# A nanobody against a Vibrio sulfatase-modifying factor domain protein

A loop tryptophan is the most distinctive residue of this site, offering a broad aromatic face and a ring nitrogen that can donate a hydrogen bond. It belongs to our target, a sulfatase-modifying factor enzyme domain-containing protein from Vibrio, of which this sequence may be one domain.

Target: MEHDKAWNRLSYNSAIKVCSDLDMHLVSNSEWQALVDSKVMVNNQWPLQMPYWGDGQMGLFTNGKVSPLKGNTLLNVVCVGK

Starting nanobody: EVQLVESGGGLVQPGGSLRLSCAASGFTISSYSMAWFRQAPGKEREGVSGIRSSGGYTYYADSVKGRFTISSDNAKNTVYLQMNSLRPEDTAVYYCARAYIYVLADGFILLADYWGKGTLVTVSS

A model of the two together, with the target as the first chain:
């Protein structure tokens, strides 16, 4: 994996590109809920102070809420893949 | 039905090596991400390593990087974990899992939907 640069706090389009470069995609609403419910992000001390970009230009909030956000908003990025 | 059967665990001296195997049935491993987790006594289960179905990308917890290697043999429908330079803190039950891999800028998360029964690895002098 060739990620030697920080790619936290990206616009929506930049987040899509980061994930597509990995042959991955942004997280869906249901996948986000599963991540939140599992507590793996909390247990591994991953950044939860701000939302993540999700599929369909959704902000994925740490309480499990999902809401559309403007694409130029700078958010955390998580990618998922097969 | 999905089944994951781990083998290769045992007792080993610090600095030693073991190779774990995970035979999968009920699905083809080439279609899924696969992972290894471990659980030490009295601790929560933690992700150790993952391998993606496409591209062959691998992921390692910081505590095992450079010492452990995950690999797969699609023809045998089997996933492996080569563990070198073993330390007492590697003592745990190791579980094979079918999983999704989530990647962030400085790490990854493994979420499993199916688990094996586990194989015990003990690292002790």
């Amino acid at each position: 994996m060739e990620h030697d640069k920080a790619w936290n706090r990206l616009s929506y389009n930049s987040a899509i590109k980061v994930c597509s470069d990995l042959d991955m995609h942004l997280v869906s609403n249901s996948e986000w809920q599963a991540l939140v419910d599992s507590k793996v992000m909390v247990n591994n001390q991953w950044p939860l102070q701000m939302p993540y970009w999700g599929d369909g230009q959704m902000g994925l909030f740490t309480n499990g809420k999902v809401s559309p956000l403007k694409g130029n908003t700078l958010l955390n990025v998580v990618c998922v893949g097969k | 039905e999905v089944q994951l059967v781990e083998s290769g665990g045992g007792l080993v001296q610090p600095g030693g090596s073991l190779r774990l195997s995970c035979a999968a049935s009920g699905f083809t491993i080439s279609s899924y991400s696969m992972a290894w987790f471990r659980q030490a006594p009295g601790k929560e289960r933690e992700g150790v390593s993952g391998i993606r179905s496409s591209g062959g990308y691998t992921y390692y917890a910081d505590s095992v990087k450079g010492r452990f290697t995950i690999s797969s043999d699609n023809a045998k429908n089997t996933v492996y974990l080569q563990m070198n330079s073993l330390r007492p803190e590697d003592t745990a039950v190791y579980y094979c899992a079918r999983a999704y891999i989530y990647v962030l800028a400085d790490g990854f998360i493994l979420l499993a939907d199916y688990w094996g029964k586990g194989t015990l690895v003990t690292v002790s002098s």

All structures here are predicted, and every binding outcome is inferred from them rather than measured. Numbering is sequential along each chain, without antibody conventions.

Initially, the binder's CDR3 pairs backbone to backbone with target strand residues C79 and G81 and covers a hydrophobic surface that includes that tryptophan, W46. Each variant is compared with the parent sequence, the best design so far.

## Y102W and A105L

In CDR3, binder Y102 lies against target V27, L35, V78 and V80, and binder A105 against target W7. Replacing both probably leaves the binder holding far less tightly, so the parent stays. No reliable pose emerges. Both side chains grow, and either could crowd the interface.

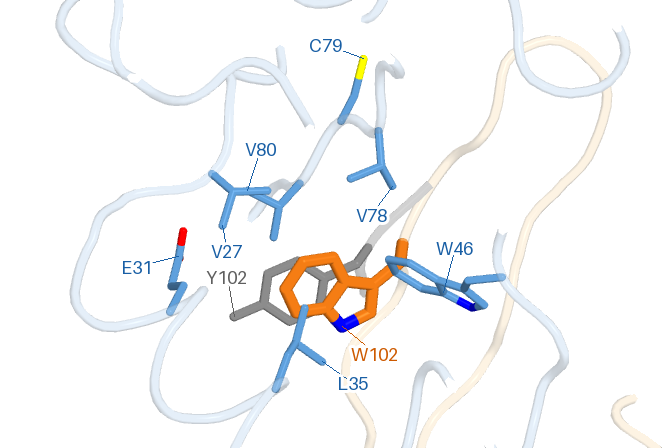
Y102W near target V27, L35, V78 and V80, with the old side chain gray, the new one orange and target residues blue. Each close-up shows one of several predicted models, with close polar atoms joined by dashes; the description keeps to bonds found in a majority of the models.

## R52E and Y102R

Binder R52, in CDR2, hydrogen-bonds to the target backbone at L22, D23 and K82 and rests on M24; binder Y102 covers the hydrophobic patch. With both replaced, predicted binding suffers badly, and the variant is dropped. It has no convincing placement. A charge on that patch may be costly, though the reversal at 52 could contribute.

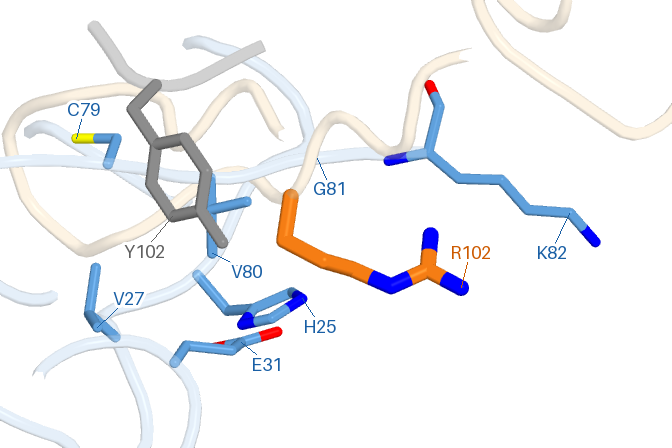
Y102R laid onto the earlier pose, near target V27, E31 and V80.

## Y57H and G107S

Binder Y57, in CDR2, grazes target M1 and L22, while G107, in CDR3, has no lasting contact. Should the binder carry both replacements, its affinity is expected to rise, and this becomes the parent sequence. S107 hydrogen-bonds to target W46, while H57 has no steady partner. Binder Y102 gains a bond to the target's E31 backbone, and L104 leaves target V78. The serine's bond is a plausible explanation, but neither replacement is tested alone.

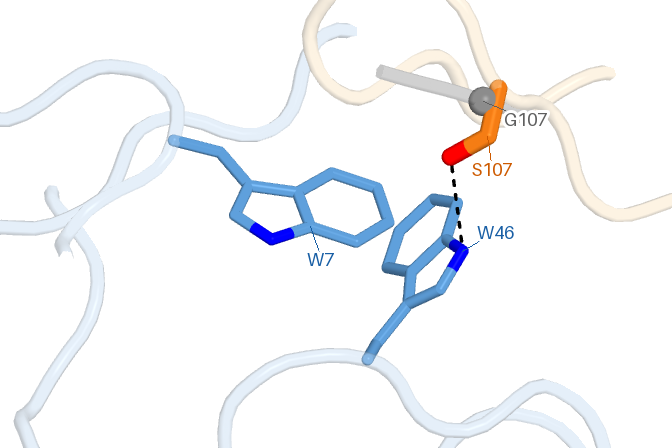
G107S beside target W7 and W46.

## T28S and A105G

Binder T28, in CDR1, makes no steady contact, and A105 sits against target W7. These replacements probably leave the binder holding about as tightly, and the parent stands. S28 stays clear, while G105 only brushes target W7 and N8. The alanine's methyl apparently contributes little.

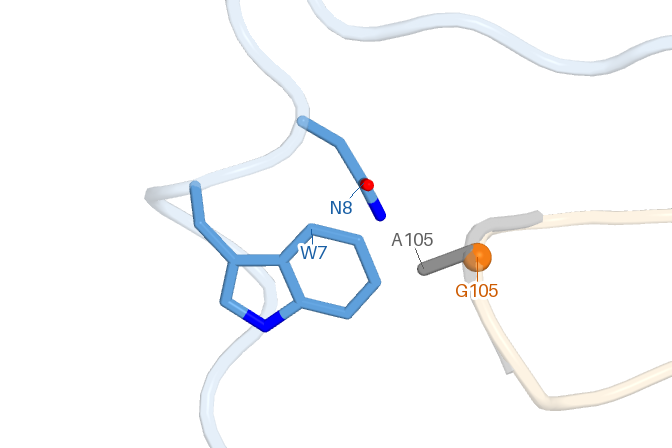
A105G beside target W7 and N8.

## S33G and Y102R

Binder S33, in CDR1, hydrogen-bonds to the target's K82 backbone, and Y102 now reaches target E31 and W46 as well as its original patch. For this pair, modelled binding suffers severely, so neither is kept. The pose is again unresolved. Arginine at 102 is common to both such losses, which casts suspicion on it without isolating it.

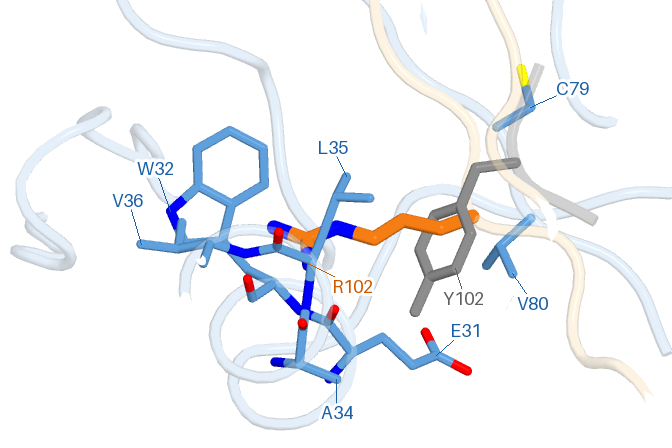
Y102R laid onto the earlier pose, near target E31, L35 and V80.

## S31D and I101V

Binder S31, in CDR1, skims target K82; I101, in CDR3, touches target M24 and pairs with the G81 backbone. With both replacements, affinity is predicted to hold steady, and the parent is retained. V101 preserves those contacts, suggesting that isoleucine's extra carbon is dispensable. D31 still only skims the lysine, despite its complementary charge.

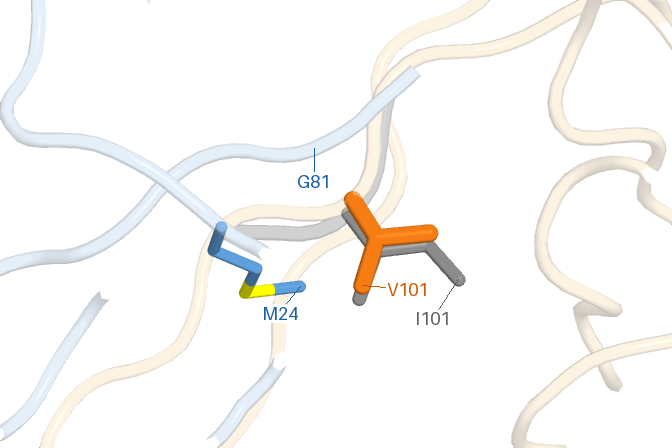
I101V beside target M24 and G81.

## R52T

Binder R52 ties into the target backbone at L22, D23 and K82 and lies on M24. Threonine here probably makes the binder hold far more tightly, giving a new parent sequence. T52 itself scarcely reaches target L22 and M24. Binder S53 loses its bond to target K82, but S33 gains a backbone-to-backbone bond there, and H57 settles against target D23. Removing the long arginine may let its neighbors seat better.

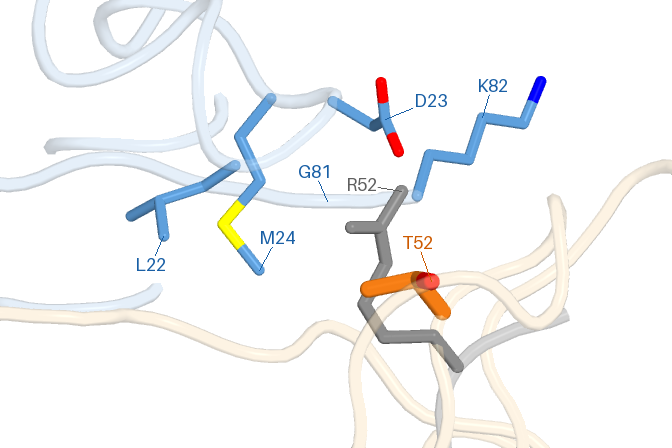
R52T near target L22, D23, M24 and K82.

## V103D and L111M

In CDR3, binder V103 contacts target L22 and M24 and pairs with the C79 backbone, while L111 rests on target L35, S38 and V40. On this pair, computed binding suffers heavily, and the parent stays. No dependable pose is found. Burying aspartate beside the paired strand seems the likelier problem, although methionine may share the blame.

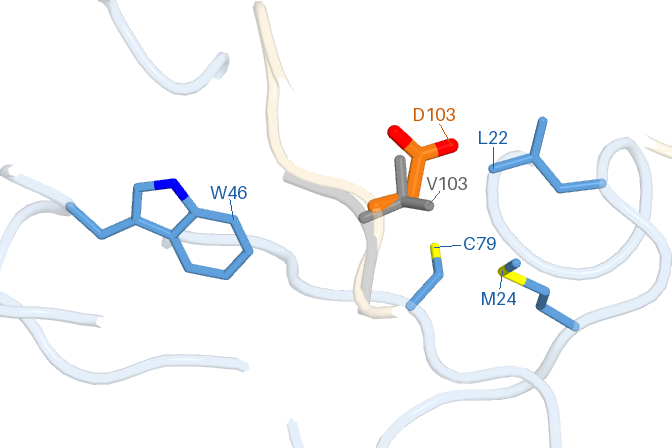
V103D laid onto the earlier pose, near target L22, M24 and C79.

## S33G

Binder S33 now hydrogen-bonds to the target backbone at G81 and K82. Should the binder carry glycine here, its predicted affinity falls, so serine stays. G33 retains only a glancing contact with K82. Binder S53 and H57 pick up bonds to the target backbone at K82 and L22, respectively, but apparently cannot make up for the lost serine.

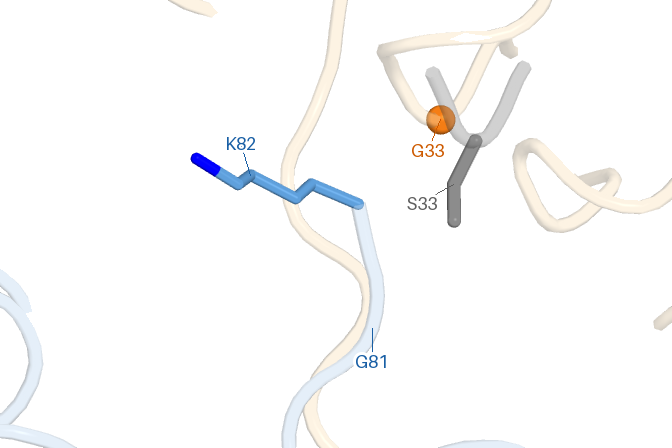
S33G beside target G81 and K82.

## H57A and L111Y

Binder H57 now lies on target L22 and D23, hydrogen-bonding to D23 and the D21 backbone; L111 covers target L35, S38 and V40. Together the replacements probably leave binding far weaker, and they are discarded. A57 loses steady contact, and Y111 no longer meets L35. Binder S33 also loses its backbone pairing with target K82, and Y102 leaves target V27. The interface seems to shift, and either replacement could be responsible.

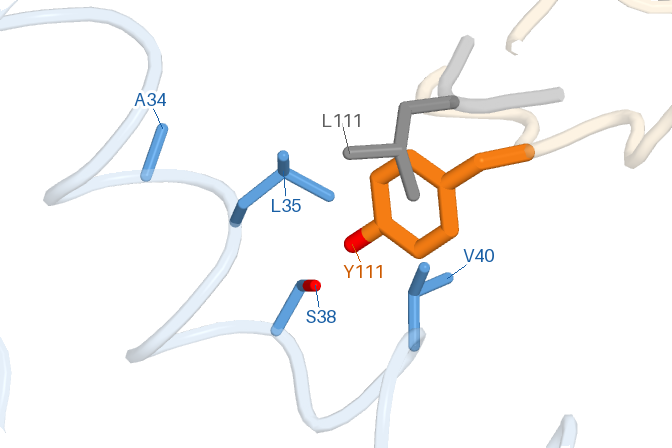
L111Y near target A34, L35, S38 and V40.

## V103L

Binder V103 sits against target L22 and M24, its backbone paired with C79. With leucine, predicted binding suffers greatly, and valine is kept. L103 preserves the pairing and the M24 contact, exchanging target L22 for W7. These contacts do not explain so large a loss; perhaps compact, beta-branched valine better suits the strand geometry.

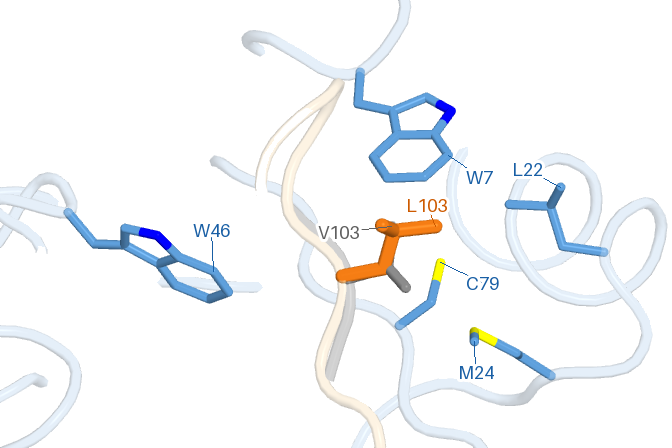
V103L among target W7, L22, M24 and C79.

## S53E and Y102K

Binder S53, in CDR2, is barely in reach of target K82, while Y102 spans the patch around target V27, L35 and V80. With both replaced, affinity is expected to fall sharply, leaving the parent in place. The variant finds no credible pose. Lysine would plausibly suit that nonpolar surface poorly, but the glutamate's share is unknown.

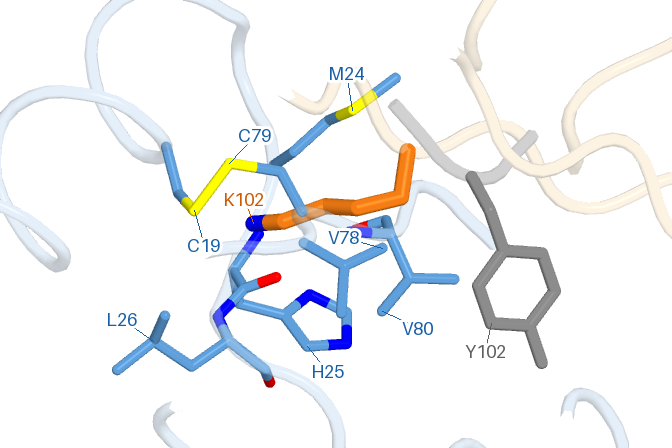
Y102K laid onto the earlier pose, near target M24, V78 and V80.

## S31T and A99Y

Binder S31 brushes target K82, and A99, in CDR3, brushes target G81. This pair probably leaves the binder holding much less tightly, and it is set aside. Its placement is uncertain. Since position 31 accepted aspartate earlier, tyrosine's bulk at 99 is the stronger suspect.

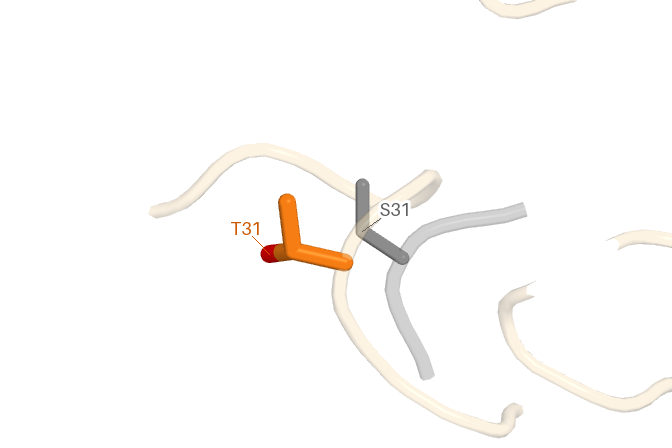
S31T, with no target residue close enough to be drawn.

## G56Q

Binder G56, in CDR2, has no regular contact with the target. With glutamine, modelled binding is essentially unaffected, and the parent remains. Q56 just reaches target D23, suggesting a peripheral position with room to spare.

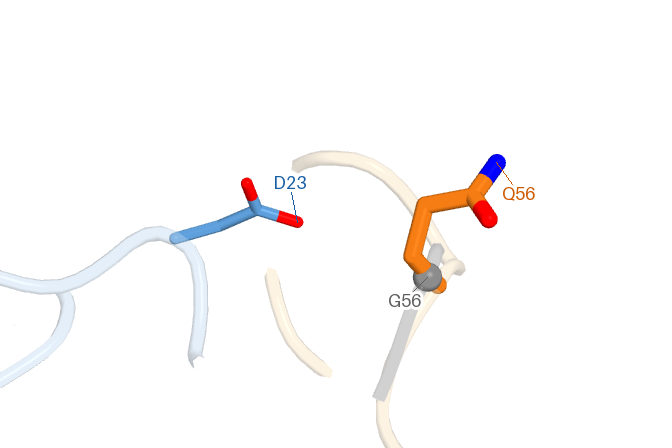
G56Q beside target D23.

## H57K

Binder H57 rests on target L22 and D23 and hydrogen-bonds to D23 and the D21 backbone. Should the binder carry lysine, its computed affinity falls, so histidine stays. K57 keeps only the L22 contact, although binder S53 regains its bond to target K82. Even beside aspartates, a flexible positive charge seems a poor substitute for a well-placed ring.

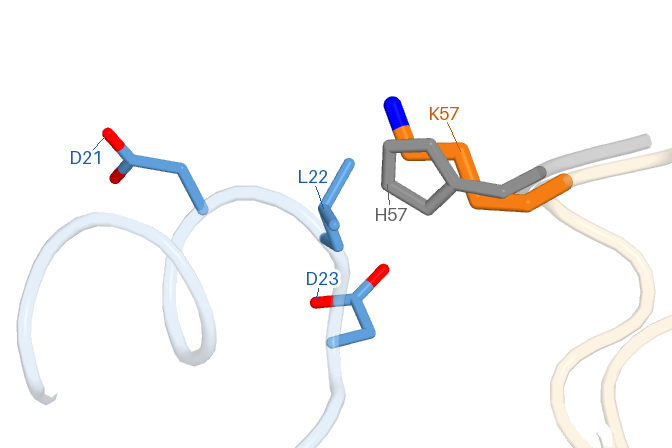
H57K beside target D21, L22 and D23.

## L104F and I109V

In CDR3, binder L104 touches target W7, W46 and P47, and I109 touches target L35, V40, N44 and W46. These replacements probably leave the binder holding more tightly, and both are carried forward. F104 adds target Y52, while V109 keeps only V40 and W46. Binder Y100 gains contact with target E31, and V103 with target W7. Phenylalanine may fill this aromatic corner better, perhaps with valine making room, but their effects are not separated.

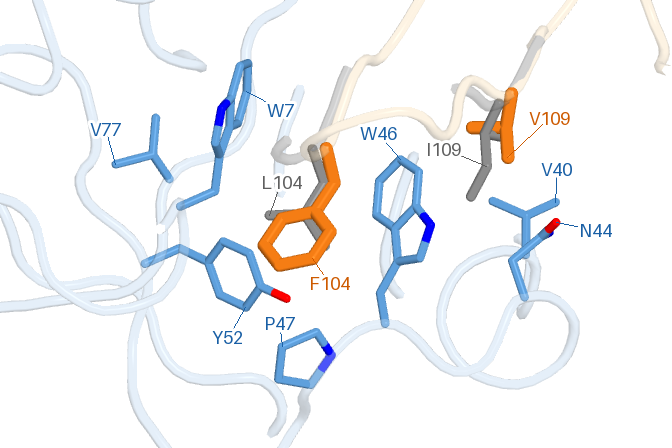
L104F and I109V near target W7, V40, W46, P47 and Y52.

## What this target wants from a binder

The best design carries R52T, Y57H, L104F, G107S and I109V. It has a confidently modelled interface and is predicted to bind far better than the starting nanobody.

Final nanobody: EVQLVESGGGLVQPGGSLRLSCAASGFTISSYSMAWFRQAPGKEREGVSGITSSGGHTYYADSVKGRFTISSDNAKNTVYLQMNSLRPEDTAVYYCARAYIYVFADSFVLLADYWGKGTLVTVSS

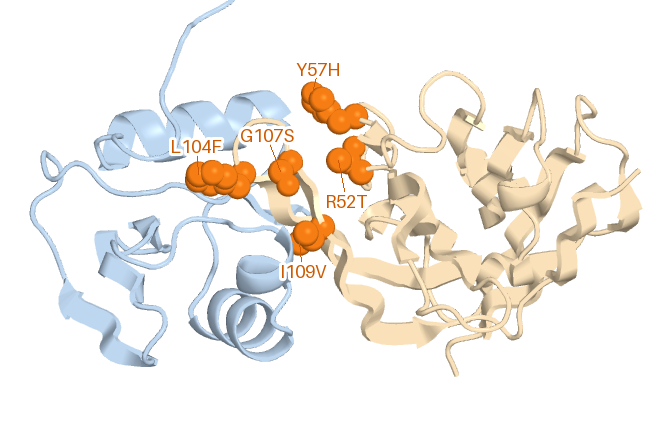
The final complex, with the target pale blue, the binder pale orange and side chains that differ from the start as orange spheres.

The predictions favor a CDR3 that pairs with target G81 and C79 through binder positions 101 and 103, with isoleucine or valine at 101 and valine at 103. Around that pairing, they favor binder Y102 on the hydrophobic patch, F104 among the target's aromatics, S107 bonding to target W46, and aliphatic V109 and L111 against target V40. Support for these last choices comes from paired replacements.

Outside CDR3, they favor binder S33 at the target's G81 and K82 backbone, H57 against target L22 and D23, and a short threonine at 52. Binder positions 28, 31 and 56 appear tolerant of some change.

They disfavor glycine at binder position 33, lysine at 57 and leucine at 103. With less certainty, they also argue against charge at 102 or 103 and added bulk at 99, 102, 105 or 111.